# A minibinder against a sigma factor domain

The surface this binder covers is mostly helical: a patch of alanine, glycine, leucine and aromatic residues, accompanied by glutamine and a charged arginine and glutamate. It belongs to an RNA polymerase sigma factor 70 region 4 type 2 domain-containing protein from Streptomycetaceae, and our 64-residue minibinder meets it with two helices.

Target: MSGQRPAIALGYAAFVQLRHHPYEQYVSARLGGGEVSRQVVRHALRRTELSWPAVLAADPAAFAWRVLGETVALAPLPRYPGADSLHRTLPVRAADAVILHERLGMPAGRAAELMGLTEPELHVQLRLARRLLAERRRYATP

Starting binder: MRHRSREEERRAERERQRLYARTRRALARADALRALPNPSPEQRAEIERLKREAWRLFMQLYAL

Predicted starting complex, target first:
Amino acid sequence: MSGQRPAIALGYAAFVQLRHHPYEQYVSARLGGGEVSRQVVRHALRRTELSWPAVLAADPAAFAWRVLGETVALAPLPRYPGADSLHRTLPVRAADAVILHERLGMPAGRAAELMGLTEPELHVQLRLARRLLAERRRYATP
Amino acid sequence: MRHRSREEERRAERERQRLYARTRRALARADALRALPNPSPEQRAEIERLKREAWRLFMQLYAL
């Protein structure tokens, strides 16, 4: 398989070009903008790059998304009330789906692709989020 | 891995080379458009199209 190493590296370049900006948007929505958010994205993409041939052979979208979420979890959170409230209240996939589709306005198909989900799986997460948020409003004293 | 005739392998290698070149060109064109000062909405849409095309072409290349 001559030329496989250059093709594998080219694949990483194409993957990063497609995902770098949406990843920054997501992390900024969770942590605030600025250098911390850019460092989180760079770190997650470097972890993906270090394993790239194995990642590419399996499921690169899902792998990179999981690594991004892990990297965000290790970062310092903004220190204000209500910071990162969706991820404190909802299961992580449901919170991610709300951030991508509802807050950032991504079409559901694009959000699913970014998370390594099928579009039906994304819609399941959005419905779960809406149900859980409605239940919280019901228990909160109006 | 299945066996290929010598002609089949040469044809696959030519197609890999074509897909590699197309992928590189799509990425380079997206970079060139991104470097323009204040890209128009149409240019921004083209950048996104080229990035998606580059990934699609790479996946075809990787599958060969």

All structures and binding outcomes here are computed, with nothing measured at the bench. Each candidate makes swaps in the baseline, the best binder so far, and is compared with it.

## Glutamate in place of Tyr20

Tyr20, on the binder's first helix, rests against the target's Pro6, Ala7 and Leu10. Is glutamate here harmful or helpful?

Result: Helpful, the prediction suggests, and this candidate becomes the baseline. Glu20 only grazes the target's Pro6 and Leu10, so the contacts do not explain the gain.

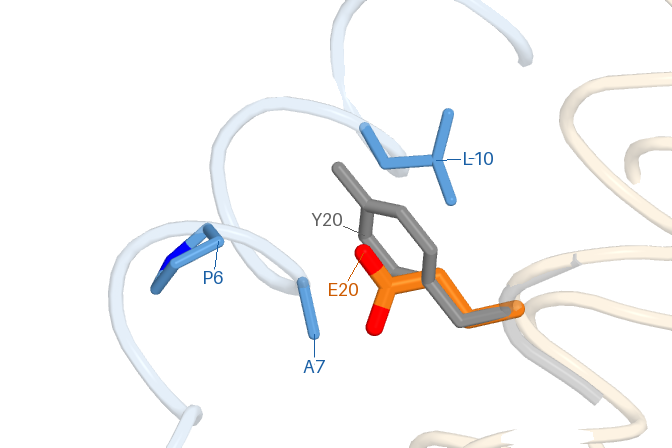
Glutamate (orange) in place of Tyr20 (gray), with target Pro6, Ala7 and Leu10 (blue). In every panel, a dashed line is a polar contact in that particular model; the description keeps to bonds found in a majority of the models.

## Glutamate in place of Asp31, proline in place of Arg52

Asp31 hydrogen-bonds to target Gln17. Arg52, on the second helix, touches target Arg110 and forms a salt bridge with target Glu113. Do these swaps make a better or a worse binder?

Result: A far worse one, as modelled, with no reliable bound arrangement. Proline may disrupt the helix as well as removing the bridge, but either swap could be responsible.

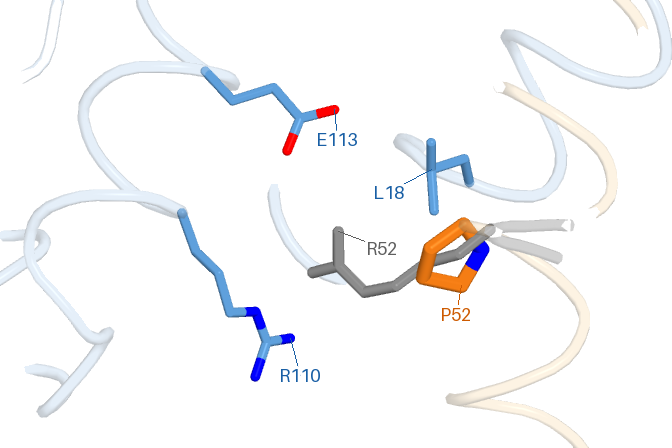
Proline in place of Arg52, overlaid on the baseline pose, with target Leu18, Arg110 and Glu113.

## Leucine in place of Glu20, valine in place of Trp55

Glu20 makes only glancing contact, while second-helix Trp55 nestles among the target's Ala14, Phe15, Leu18, Trp52 and Pro60. Is this candidate worth synthesizing for tighter binding?

Result: No, it is predicted to bind far worse, and its placement is uncertain. Valine probably cannot fill the space of tryptophan's double ring, though the leucine may contribute.

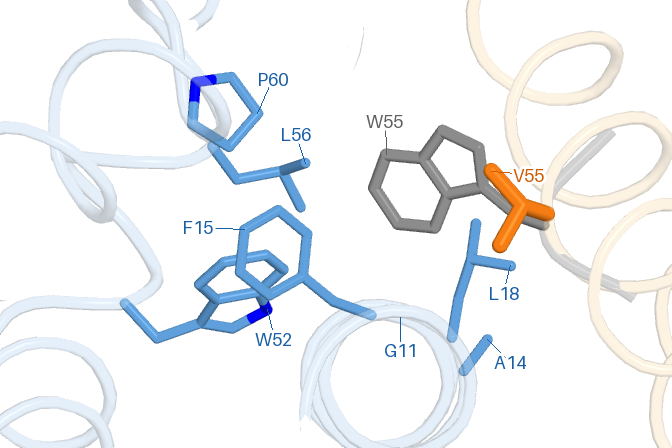
Valine in place of Trp55, overlaid on the baseline pose, with target Ala14, Phe15, Leu18, Trp52 and Pro60.

## Glutamine in place of Leu27

Leu27, on the first helix, lies against the target's Ala13, Ala14 and Gln17. What's the binding verdict on glutamine?

Result: Unfavorable, with much weaker predicted binding and no trustworthy pose. A polar amide likely suits the two alanine methyl groups poorly.

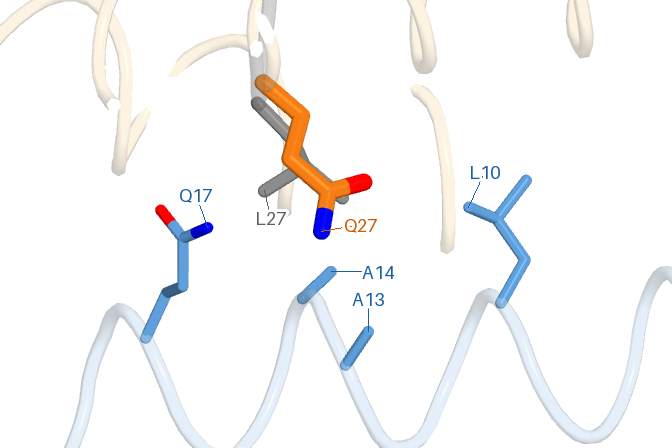
Glutamine in place of Leu27, overlaid on the baseline pose, with target Ala13, Ala14 and Gln17.

## Lysine in place of Arg52, glycine in place of Phe58

Arg52 pairs with target Glu113, and Phe58, further along the second helix, covers target Gly11 and Leu56. Is this candidate an upgrade or a downgrade?

Result: A large predicted downgrade, leaving the contacts unclear. Lysine keeps the charge, whereas glycine removes a ring and can loosen a helix, so glycine is the likelier cause, though unproven.

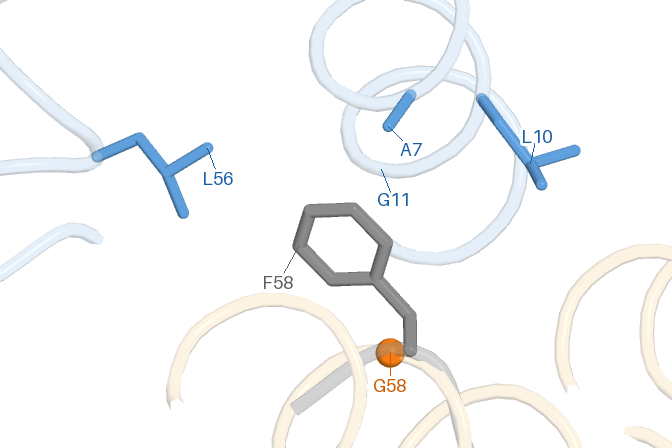
Glycine in place of Phe58, overlaid on the baseline pose, with target Gly11 and Leu56.

## Leucine in place of Tyr62

Tyr62, near the second helix's end, leans on target Leu56. What happens to binding when the binder carries leucine here?

Result: Binding is expected to deteriorate sharply, and no dependable pose emerges. Hydrophobic character alone seems insufficient at this position.

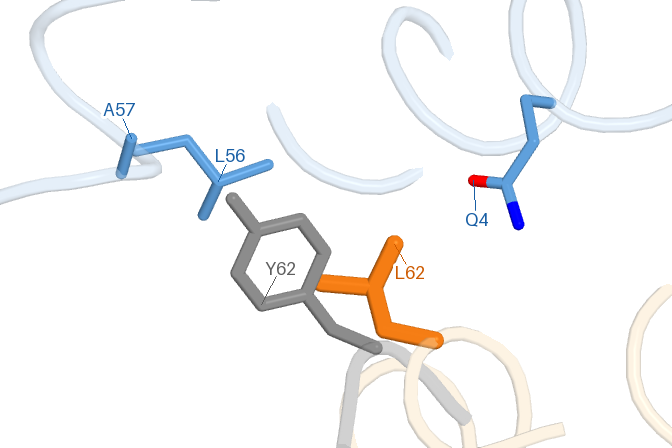
Leucine in place of Tyr62, with target Gln4, Leu56 and Ala57.

## Serine in place of Phe58

Phe58 lies over target Gly11 and Leu56. Is serine, as a lone swap, harmful or helpful?

Result: Very harmful, by prediction, with the binder's position left in doubt. Having no side chain, target Gly11 plausibly leaves a hollow that a ring fills and small, polar serine cannot.

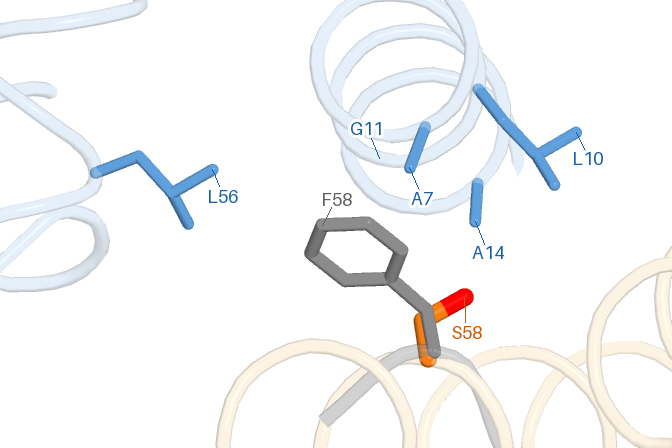
Serine in place of Phe58, overlaid on the baseline pose, with target Gly11 and Leu56.

## Histidine in place of Glu20

Glu20 just brushes target Pro6 and Leu10. Would you expect a better or a worse binder with histidine?

Result: A worse binder, as computed. His20 settles against target Ala7 and Leu10, but binder Trp55 loses its contact with target Pro60. The local packing may come at a cost elsewhere.

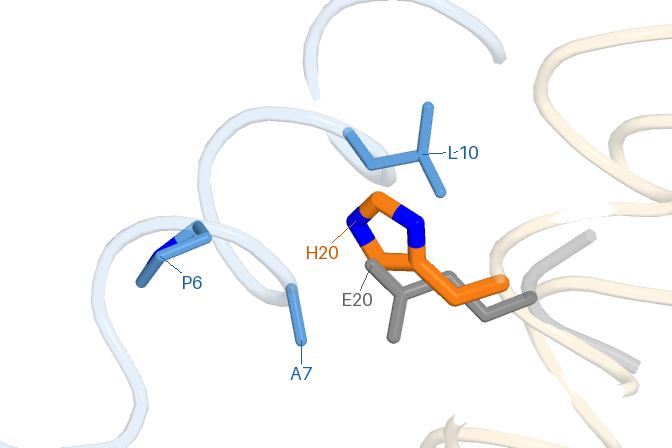
Histidine in place of Glu20, with target Pro6, Ala7 and Leu10.

## Aspartate in place of Glu13, valine in place of Phe58

First-helix Glu13 has no stable target contact, while Phe58 meets target Gly11 and Leu56. If tighter binding is the goal, is this candidate worth making?

Result: No, modelled binding is far worse and the pose unreliable. Although the swaps are not separated, the result fits a need for the ring at 58.

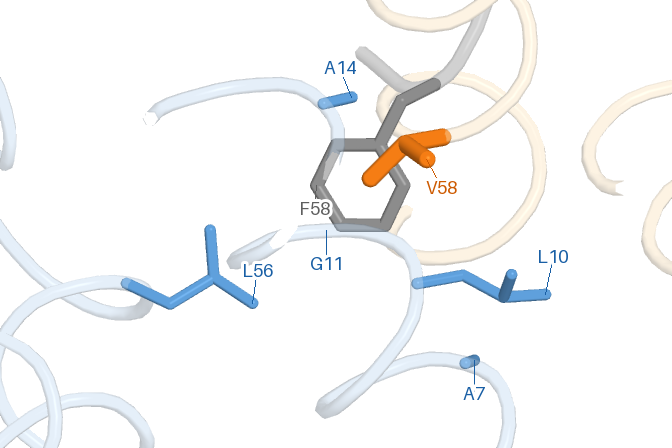
Valine in place of Phe58, with target Gly11 and Leu56.

## Isoleucine in place of Tyr62

Tyr62 sits against target Leu56. What's the verdict on isoleucine?

Result: Unfavorable, with weaker predicted binding, though the drop is smaller than with leucine. The pose is too uncertain to explain that difference.

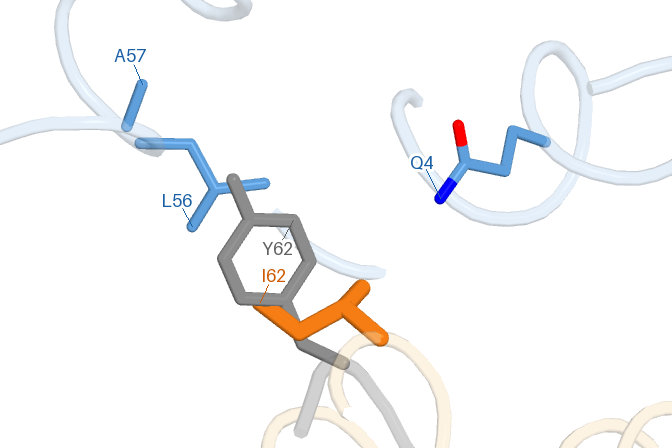
Isoleucine in place of Tyr62, with target Gln4, Leu56 and Ala57.

## Valine in place of Tyr62

Valine puts a short, branched side chain where Tyr62 reaches target Leu56. Is that an upgrade or a downgrade?

Result: A steep downgrade in the prediction, without a credible pose. Three aliphatic replacements fall short, suggesting that tyrosine's reach, ring or hydroxyl matters.

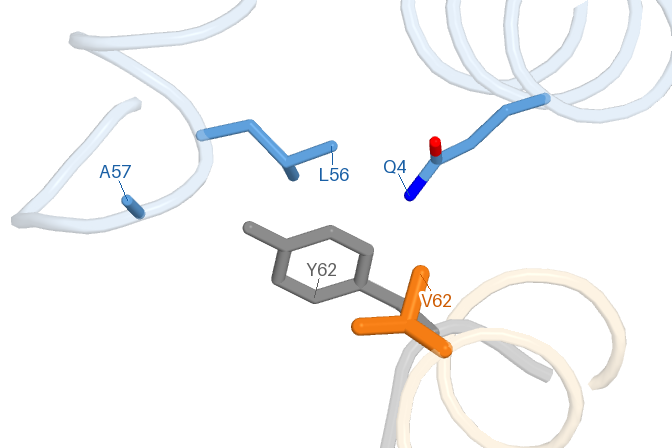
Valine in place of Tyr62, with target Gln4, Leu56 and Ala57.

## Aspartate in place of Glu48

In the baseline, second-helix Glu48 scarcely reaches target Arg110. What happens to binding with the shorter aspartate?

Result: Predicted binding stays about level, and the baseline keeps Glu48. Asp48 makes no lasting target contact, so this charge pairing probably contributes little.

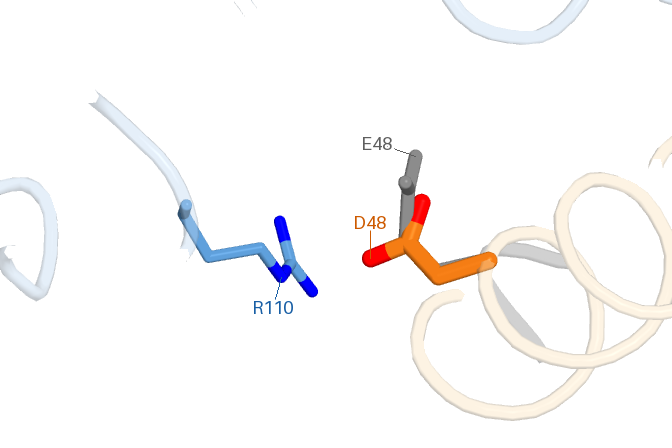
Aspartate in place of Glu48, with target Arg110.

## Alanine in place of Leu27

Leu27 spans target Ala13, Ala14 and Gln17. Is trimming it to alanine harmful or helpful?

Result: Severely harmful, as modelled, and the binder cannot be placed with confidence. Alanine is nonpolar and suits helices, so this result and glutamine's suggest a need for both bulk and hydrophobicity.

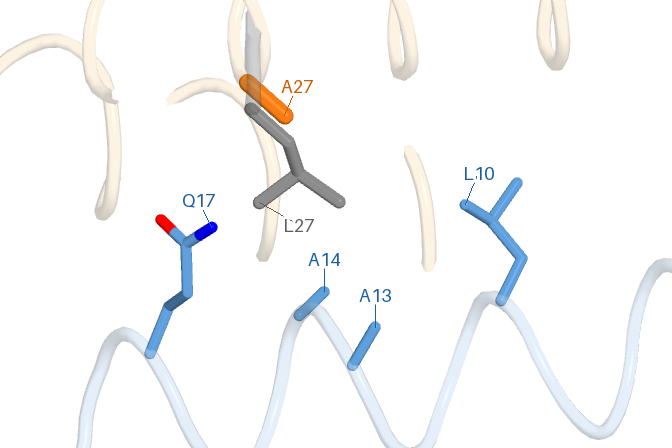
Alanine in place of Leu27, overlaid on the baseline pose, with target Ala13, Ala14 and Gln17.

## Isoleucine in place of Glu20

Glu20 skims target Pro6 and Leu10. Does isoleucine make the binder better or worse?

Result: Worse, according to the prediction. Ile20 only lightly touches target Gly3 and Leu10, perhaps leaving nonpolar surface exposed, but the contacts offer little explanation.

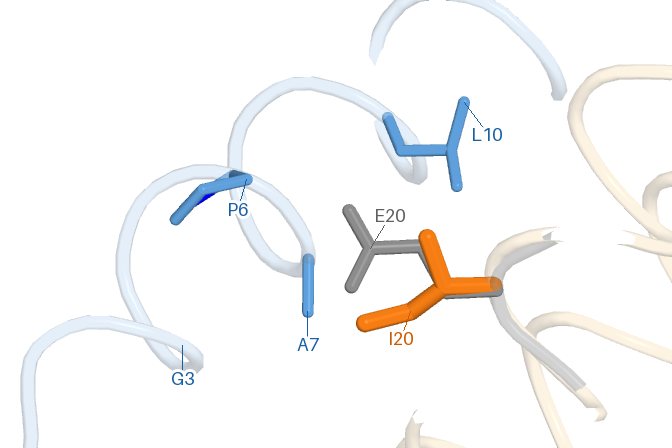
Isoleucine in place of Glu20, with target Gly3, Pro6, Ala7 and Leu10.

## Isoleucine in place of Ala30

Ala30, on the first helix, hardly reaches target Gln17. Is the isoleucine candidate worth synthesizing for tighter binding?

Result: Yes, likely so: predicted binding improves, and Ile30 joins Glu20 in the baseline. Ile30 presses against target Gln17, binder Arg34 gains a hydrogen bond to that glutamine, and binder Phe58 picks up target Ile8. The added bulk may help seat its neighbors.

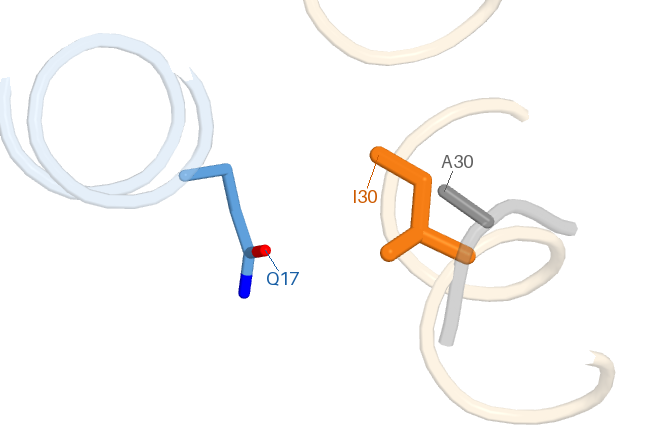
Isoleucine in place of Ala30, with target Gln17.

## Tyrosine in place of Glu20, glycine in place of Leu61

Glu20 now grazes only target Leu10, and second-helix Leu61 rests on target Ala7. What's the binding verdict on this pair?

Result: Favorable, with stronger predicted binding, and both swaps enter the baseline. Tyr20 covers target Ala7 and Leu10, Gly61 has no stable contact, and binder Phe58 releases target Ile8. Tyrosine trails glutamate in the starting binder, so context seems to matter. Removing Leu61 might make room around target Ala7, but Ile30 is also present, and neither swap can be credited alone.

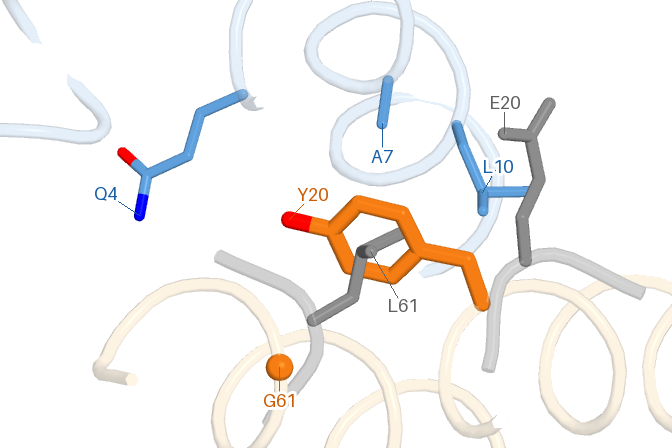
Tyrosine in place of Glu20 and glycine in place of Leu61, with target Gln4, Ala7 and Leu10.

## Glutamate in place of Arg52, leucine in place of Tyr62

Arg52 bridges to target Glu113 while lying near the like-charged target Arg110. Tyr62 now touches target Gln4 and Leu56. Is this candidate an upgrade or a downgrade?

Result: A large computed downgrade, with no convincing pose. Glutamate could trade repulsion from target Arg110 for repulsion from target Glu113, but leucine at 62, damaging alone in an earlier baseline, may suffice to explain the fall.

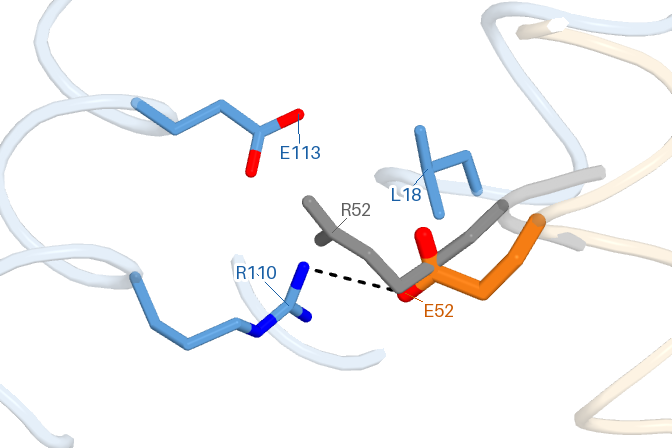
Glutamate in place of Arg52, with target Leu18, Arg110 and Glu113.

## What this target wants

The best design overall: MRHRSREEERRAERERQRLYARTRRALARIDALRALPNPSPEQRAEIERLKREAWRLFMQGYAL

With Tyr20 restored, it differs from the start only by isoleucine in place of Ala30 and glycine in place of Leu61. Its predicted binding is far better, and its interface is confidently modelled.

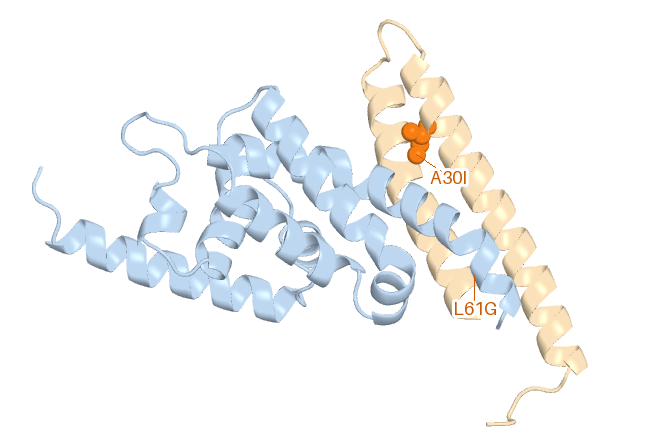
The final complex, with the target pale blue, the binder pale orange and side chains that differ from the start as orange spheres.

The predictions favor large hydrophobic side chains at the core: binder Leu27 over target Ala13 and Ala14, binder Trp55 among target Phe15, Leu18 and Trp52, and the binder's Phe58 and Tyr62 rings against target Leu56. Single swaps support positions 27, 58 and 62, while the case for Trp55 rests on its contacts and a paired swap.

Around that core, they favor isoleucine's bulk at 30, with binder Arg34 hydrogen-bonding to target Gln17. Binder Arg52 retains its salt bridge to target Glu113, though its separate worth is untested, and position 48 accepts either acid. Position 20 appears to depend on its surroundings: glutamate does best alongside Leu61, while tyrosine does well with Ile30 and Gly61.

The predictions argue against shrinking the core residues, making them polar or exchanging their rings for aliphatic chains, and probably against proline within the second helix.